The target was a DUF1876 domain-containing protein from Amycolatopsis, a small domain whose strands and helices together form the surface considered here. The binder was an antibody Fv, one heavy and one light variable domain.

Target sequence: MTGTEPTMTDKWTIDVSLQHEPYRVRAEALLRLEDGGEFVGVGIAEAGLRNGSTSQIGAYLAVTRALSDLTAELLETVASDVARSIEVDGLLATPSTN
Starting antibody: VH: EVQLVESGGGLVQPKGSLKLSCATSGFTFSIYNMHWVRQAPGKDLEWVARIRSKSDGYATYYAASVKDRITISRDDSQSMLYLEMNSLRSEDTAMYYCVRDKINQDKPVFRFWGQGTTLTVSS VL: EIQMTQTTSSLSASLGDRVTISCRASQDIYDFLNWYQQQPDGAVKLLIYYADTLLSGVPSRFSGSGSGTDYSLTITNLEQEDIATYFCQQGDDLPLTFGGGTKLEIK

The two are predicted to dock like this:
Amino acid sequence: MTGTEPTMTDKWTIDVSLQHEPYRVRAEALLRLEDGGEFVGVGIAEAGLRNGSTSQIGAYLAVTRALSDLTAELLETVASDVARSIEVDGLLATPSTN
Amino acid sequence: EVQLVESGGGLVQPKGSLKLSCATSGFTFSIYNMHWVRQAPGKDLEWVARIRSKSDGYATYYAASVKDRITISRDDSQSMLYLEMNSLRSEDTAMYYCVRDKINQDKPVFRFWGQGTTLTVSS
Amino acid sequence: EIQMTQTTSSLSASLGDRVTISCRASQDIYDFLNWYQQQPDGAVKLLIYYADTLLSGVPSRFSGSGSGTDYSLTITNLEQEDIATYFCQQGDDLPLTFGGGTKLEIK
């Protein structure tokens, strides 16, 4: 079906958006798979009321938290799928469960 | 798969003591904040206590209703969460849930819940 | 302490219906509002966090909305598995507090 020479690739995208509010930054990392599947991670950096505004460090922290959350959700999904699937790939299931 | 398994519930007399345990697996325990939440029979869910991750210095916070009677603790090397309860009262009768937060958030979101263990304090 | 109120303690609906469950906070909670489903056997799972973010893997027939002090959970195309008690919870300030729950039953 496919040509034997070209590499087959699926395109997955991560869109990171920031919502700046007076006392916080909210970041959302949305992973879209080519088949329409989606995963989301959210990170919030609340600067408190130190100076009444958000900072560039707050934006970086929010994005870091969003990406960490997305990664955790993906990992938890992989672990769940491996535990429930019959035979996905024996090599993958064995070394990656720890 | 993320698992949270509570144990140590049972029947105790008033003013007695009990230590609940939660065995965890399927995630890196040390980087998550952990909570206990309880539900008395036919009542609302009530947050009991939080212990923060290692990087946050294991800071603890307790609901006023249980402060000074209850100690939340964790053993990251064994991936265990604990709730030690002293001076038990009838109002402590409840299902106790071990709860894991989402990663690295200042504002708690209870991502995973155990099945619960029942504590009954005899009349 | 922030009080969370779910004024409807139980709802009856038919399969395929749309239902909306309300939750009100005693003060602004800045969208730090989470929704949980409790099965009759006591098992609890997260559905929606931060007011409107659907947890990955939760069916899209669940949605959250609201801001400030007023929040809602909407379930469309109601299915048998949706028979449960639904709790809101504020995550803005300690102590963390829950609404009283809304039990959903199928006619």

Residues were numbered sequentially along each chain. The site combined the target's strand residues, including R24, R26, V40, V42 and I44, with a helical stretch containing R65, D69, A72, E73 and E76. It therefore offered basic, greasy and acidic patches side by side. Heavy CDR-H3 lay along the helical part, where R100, K102 and R111 faced acids, while light CDR-L1 and CDR-L2 covered the strands. All structures here were modeled and every effect on binding was estimated from them; nothing had been tested at the bench.

The first mutant carried heavy I103->W/light Y50->D/light S56->N. In the starting antibody, I103 in CDR-H3 sat against target S68, D69 and A72. Y50 in CDR-L2 covered V42 and I44, and S56, also in CDR-L2, touched F39 and hydrogen-bonded to the backbone of V40. Summary for this mutant: a large predicted setback. The starting antibody stayed the current lead. No reliable placement emerged for the three new side chains, so the contacts could not say which substitution was at fault.

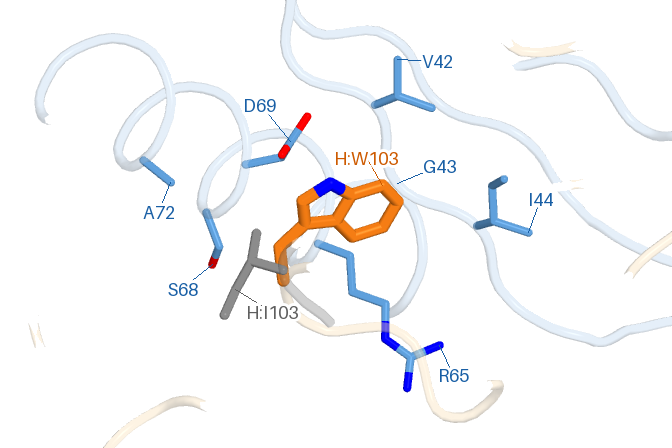
Heavy I103->W near target V42, G43, I44, R65, S68, D69 and A72, with the old side chain in gray, the new one in orange and the target's residues in blue. In every panel, a dashed line is a polar contact in that particular model; the discussion ignores those that don't recur across predictions.

Next came heavy R111->K/light L55->P. R111, in CDR-H3, made salt bridges to target E73 and E76 and also lay against E73; L55, in CDR-L2, only grazed E73. With this pair, the binder was expected to bind less tightly, and the lead was unchanged. K111 kept both salt bridges but not the broader contact with E73, while P55 had no steady contact. Lysine's smaller head group may have covered less of the glutamate, but the proline could equally have contributed.

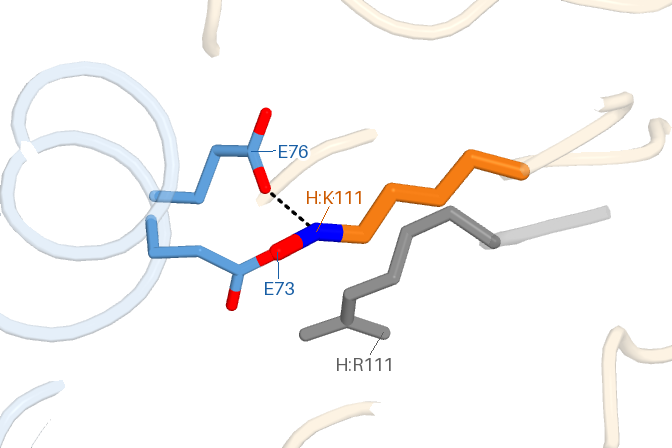
Heavy R111->K beside target E73 and E76.

A single substitution followed, light F32->K. F32, in CDR-L1, rested its ring on target R24 and I44. Next to the current lead, this mutant was predicted to bind the target worse, and it was set aside. K32 formed a salt bridge with E46 but gave up the contacts with R24 and I44, and heavy R111 no longer lay against E73. The likely reason was that one new charge pair did not repay the loss of an aromatic surface, especially with the like-charged R24 nearby.

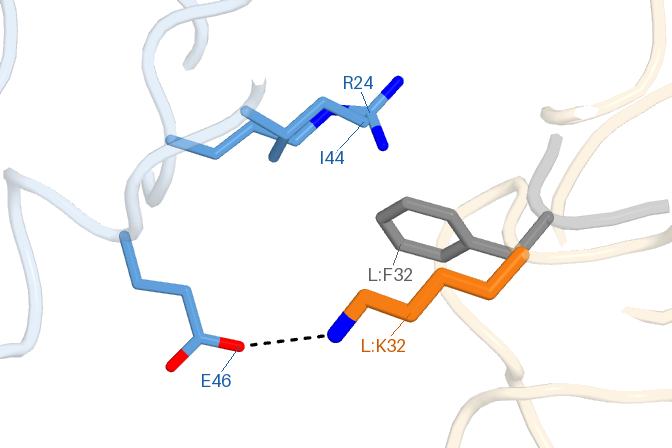
Light F32->K near target R24, I44 and E46.

The fourth mutant combined light F32->L/light Y50->K/light S56->N. The old residues were the ring over R24 and I44, the tyrosine over V42 and I44, and the serine at F39 and V40. Set against the current lead, its computed binding was found to be far inferior, so nothing was carried forward. The new side chains had no dependable pose. Lysine at 50 would have brought positive charge towards a strand already holding R24 and R26, a plausible problem but not an isolated one.

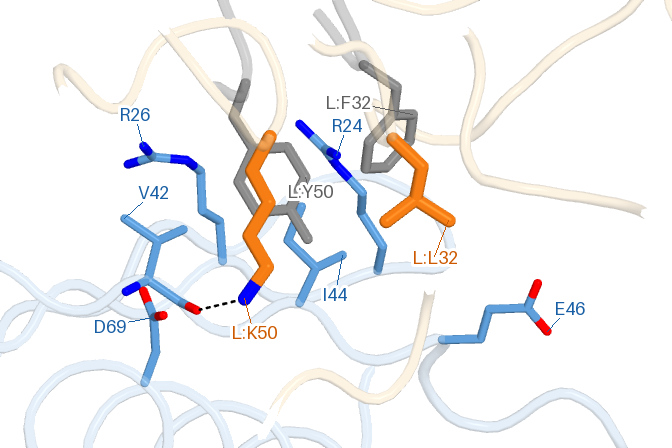
Light Y50->K and F32->L near target R24, R26, V42, I44, E46 and D69.

Then light S56->N was made alone. S56 touched target F39 and hydrogen-bonded to the backbone of V40. It was binding to the target that was assessed, and the mutant was predicted to bind more strongly than the current lead. N56 was carried forward. It kept both of the serine's contacts and added a hydrogen bond to E73, although heavy R111 lost its packing against that same glutamate. The longer, polar amide probably helped by reaching the helix as well as the strand.

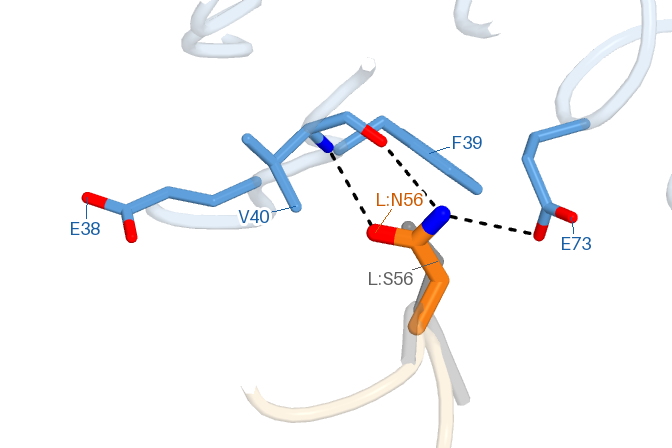
Light S56->N among target E38, F39, V40 and E73.

On that new lead, heavy R111->P/light L55->Y was built. R111 still held salt bridges to target E73 and E76, and L55 still had only marginal contact with E73. Summary for this mutant: a predicted setback, and the lead stood. P111 made no steady contact, and Y55 did no more than leucine had. Heavy Y32 gained a hydrogen bond to E76, but that probably could not replace a positive charge facing two acids.

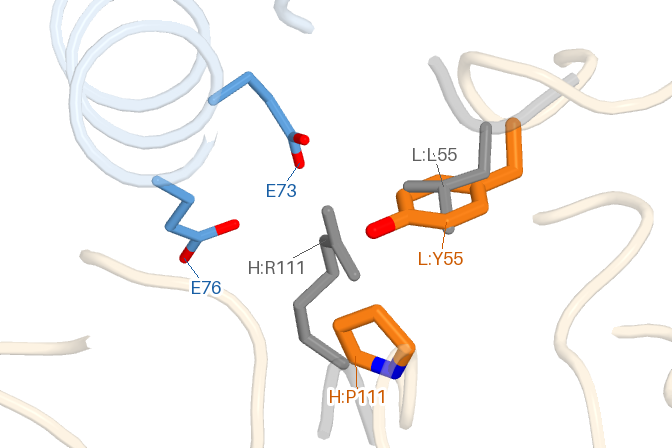
Heavy R111->P and light L55->Y near target E73 and E76.

The next mutant was heavy I103->F/heavy R111->Y/light N56->T. I103 contacted target S68, D69 and A72, R111 bridged E73 and E76, and N56 linked F39, V40 and E73. With these three substitutions, the binder was expected to bind much less tightly, so the lead was kept. F103 still touched S68 and A72 but not D69. Y111 offered one hydrogen bond to E73 in place of two salt bridges, and T56 was left with slight contact at E73. Lost charge and lost polar reach were both likely contributors, though their shares could not be separated.

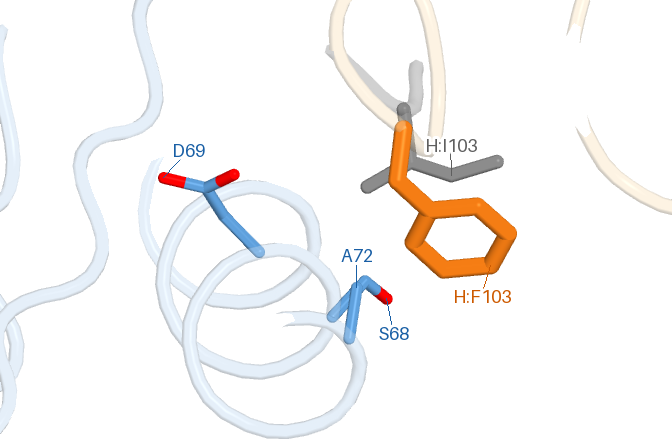
Heavy I103->F near target S68, D69 and A72.

After that came heavy D106->F/light Y30->F/light Y49->R. D106, in CDR-H3, formed a salt bridge with target R65; Y30, in CDR-L1, used its backbone to hydrogen-bond to R24; and Y49, a framework residue, sat on V42. Next to the current lead, this mutant was predicted to bind the target far worse, and it was dropped. R49 in fact gained salt bridges to D69 and E73, and F30 added contact with Y23. But F106 merely lay against R65, and neighboring heavy N104 and Q105 lost their hydrogen bonds. Removing the acid opposite R65 was one probable cost.

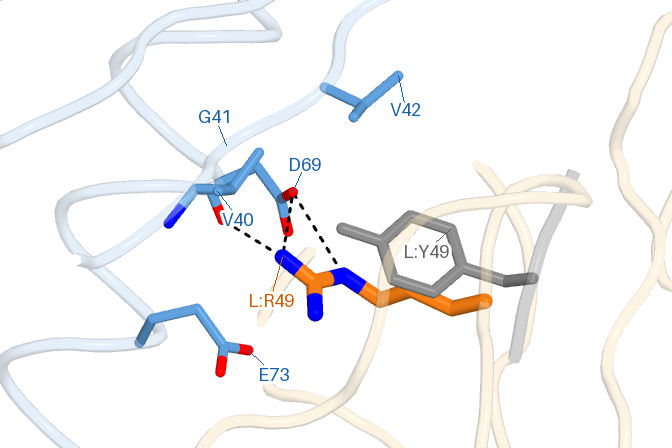
Light Y49->R near target V40, G41, V42, D69 and E73.

The following mutant took heavy I31->D/light F32->Y/light Y50->D. Heavy I31, in CDR-H1, had no steady contact; F32 covered target R24 and I44; Y50 covered V42 and I44. Set against the current lead, its predicted binding was found to be superior, and all three substitutions were carried forward. Y32 kept the ring contacts and added a hydrogen bond to E46, while D50 formed salt bridges with R24 and R26. Heavy D31 still touched nothing steadily. Matching an acid to two arginines was a likely benefit, but the three changes were never separated.

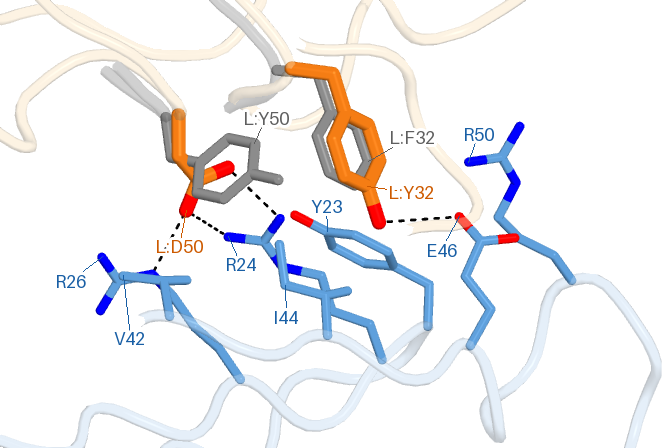
Light F32->Y and Y50->D near target Y23, R24, R26, V42, I44, E46 and R50.

From this lead, heavy N104->Q/light Y49->L/light N56->R was made. N104, in CDR-H3, hydrogen-bonded to target R65 through its backbone, Y49 sat on V42, and N56 joined F39, V40 and E73. It was again binding that was assessed, and the mutant was predicted to bind far less strongly than the current lead, which remained in place. Q104 kept the backbone bond. L49 had little hold on V42, and R56 kept F39 and found the backbone of E38 but lost V40 and E73. The smaller, non-aromatic leucine and the misplaced arginine were both plausible causes.

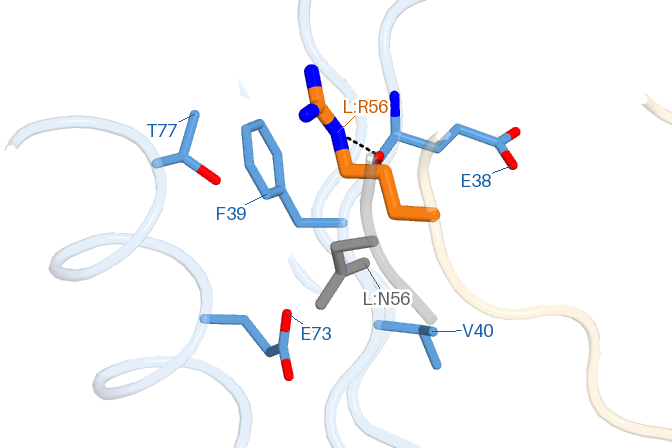
Light N56->R near target E38, F39, V40, E73 and T77.

Light T53->A/light L55->Y came next. T53, in CDR-L2, hydrogen-bonded to target R26, while L55 again had only fringe contact with E73. Summary for this mutant: a large predicted setback, with the lead unchanged. A53 had no side-chain group to hydrogen-bond to R26, and Y55 gained nothing notable. Elsewhere, heavy D106 lost its salt bridge with R65. The missing hydroxyl was a reasonable partial explanation, but the size of the loss suggested a wider disturbance.

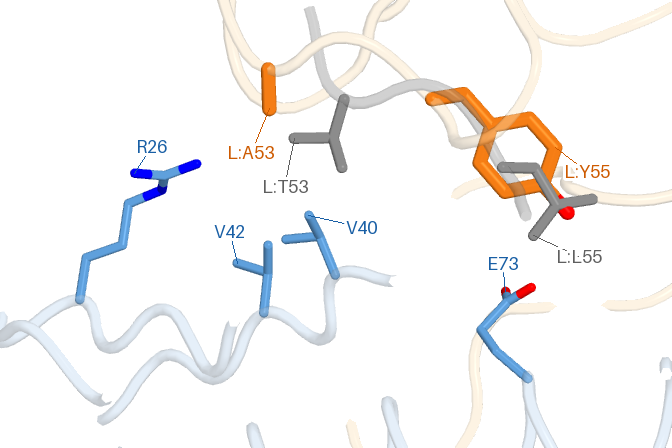
Light T53->A and L55->Y near target R26, V40, V42 and E73.

The next mutant joined heavy I103->V/heavy R111->S/light Y49->K. I103 lay on target S68, D69 and A72, R111 now bridged E73 alone, and Y49 met V42. With this trio, the binder was expected to bind much less tightly, and the lead held. None of the new residues settled into a trustworthy pose. Serine did remove the positive charge facing E73, which may have mattered, but the contacts could not confirm it.

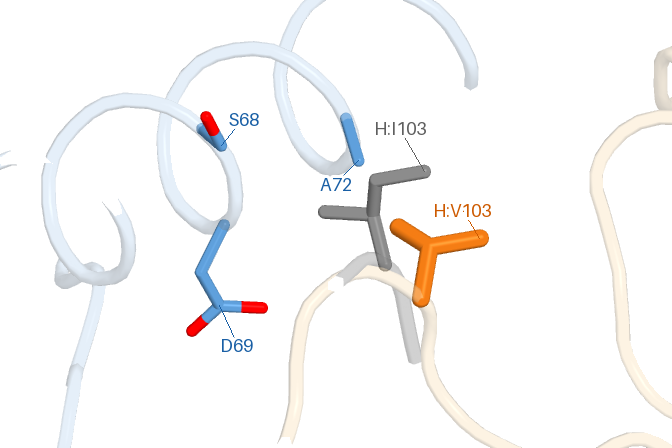
Heavy I103->V near target S68, D69 and A72.

Heavy I103->W/heavy R111->K followed, replacing the same isoleucine at S68, D69 and A72 and the same arginine at E73. Next to the current lead, this mutant was predicted to bind the target better, and both substitutions were carried forward. W103 moved its contacts to V42 and D69, and K111 bridged both E73 and E76. Heavy Q105 gained a hydrogen bond to the backbone of I44, though V2 and N104 each lost a contact. The large indole and the retained positive charge probably both suited the site, but neither was tested alone.

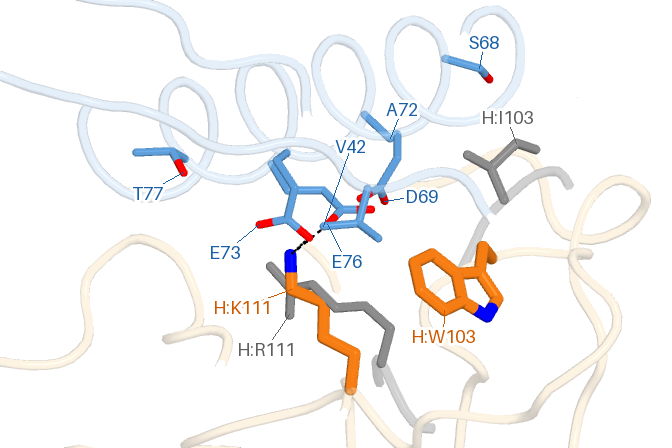
Heavy I103->W and R111->K near target V42, S68, D69, A72, E73, E76 and T77.

On this lead, heavy R100->I/light T53->F was tried. R100, in CDR-H3, made a salt bridge with target E76, and T53 hydrogen-bonded to R26. Set against the current lead, its predicted binding was found to be far inferior, and the lead was retained. I100 had no steady contact. F53 spread over R26, E28, V40 and V42, yet heavy Q105 lost its hydrogen bonds to the backbones of V42 and I44. Leaving E76 without its arginine partner was a likely part of the cost.

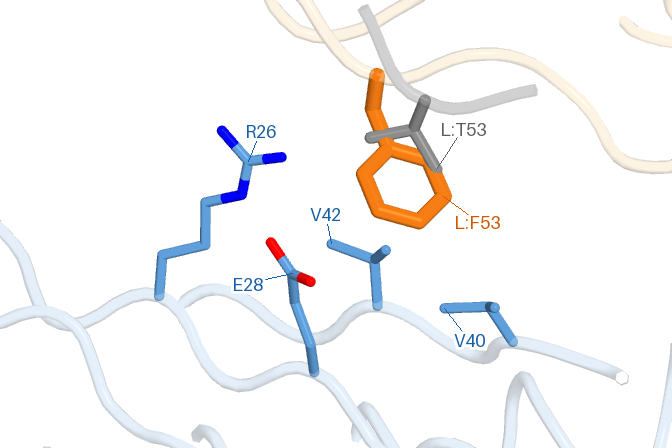
Light T53->F near target R26, E28, V40 and V42.

Heavy D106->I was then made alone. D106 held its salt bridge with target R65. It was binding to the target that was assessed, and this mutant was predicted to bind less strongly than the current lead, so D106 stayed. I106 lay against I44 and E46, and W103 shifted away from V42 and D69. The gained greasy contact probably did not make up for an unpaired R65.

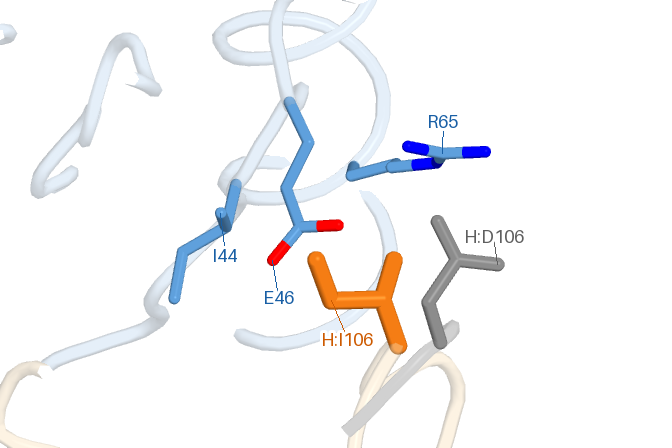
Heavy D106->I near target I44, E46 and R65.

The overall best was therefore the lead carrying heavy I31->D/I103->W/R111->K and light F32->Y/Y50->D/S56->N, predicted to bind far better than the starting antibody.

Final antibody: VH: EVQLVESGGGLVQPKGSLKLSCATSGFTFSDYNMHWVRQAPGKDLEWVARIRSKSDGYATYYAASVKDRITISRDDSQSMLYLEMNSLRSEDTAMYYCVRDKWNQDKPVFKFWGQGTTLTVSS VL: EIQMTQTTSSLSASLGDRVTISCRASQDIYDYLNWYQQQPDGAVKLLIYDADTLLNGVPSRFSGSGSGTDYSLTITNLEQEDIATYFCQQGDDLPLTFGGGTKLEIK

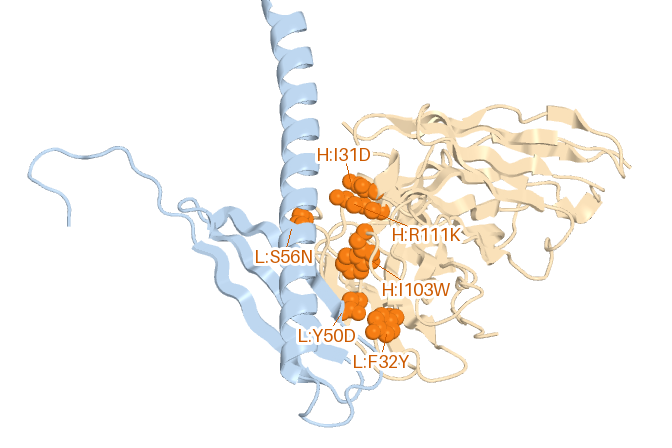
The whole final complex, with the target in pale blue, the binder in pale orange and the side chains that differ from the start as orange spheres.

What did this target want from a binder? On its acidic helix, the predictions favored positive charge: heavy R100, K102 and K111 faced D69, E73 and E76. Every uncharged replacement at 111 lost, though always alongside other changes. The basic residues wanted acids: heavy D106 for R65, where isoleucine alone was worse, and light D50 for R24 and R26. Light 32 favored an aromatic ring, ideally with a hydroxyl near E46; lysine alone lost there. Light N56 had the clearest support, having been predicted to help by itself.

Other lessons were softer. Tryptophan at heavy 103 won beside K111, yet lost in the first mutant, whose three substitutions all ended up in the final antibody; context evidently mattered. Light Y49 and T53 were best left alone, since every replacement lost, if only in combination. The predictions advised against stripping charge from heavy 100 or 111, placing lysine at light 32, or trading heavy D106 for a greasy side chain, even when the replacement found new contacts.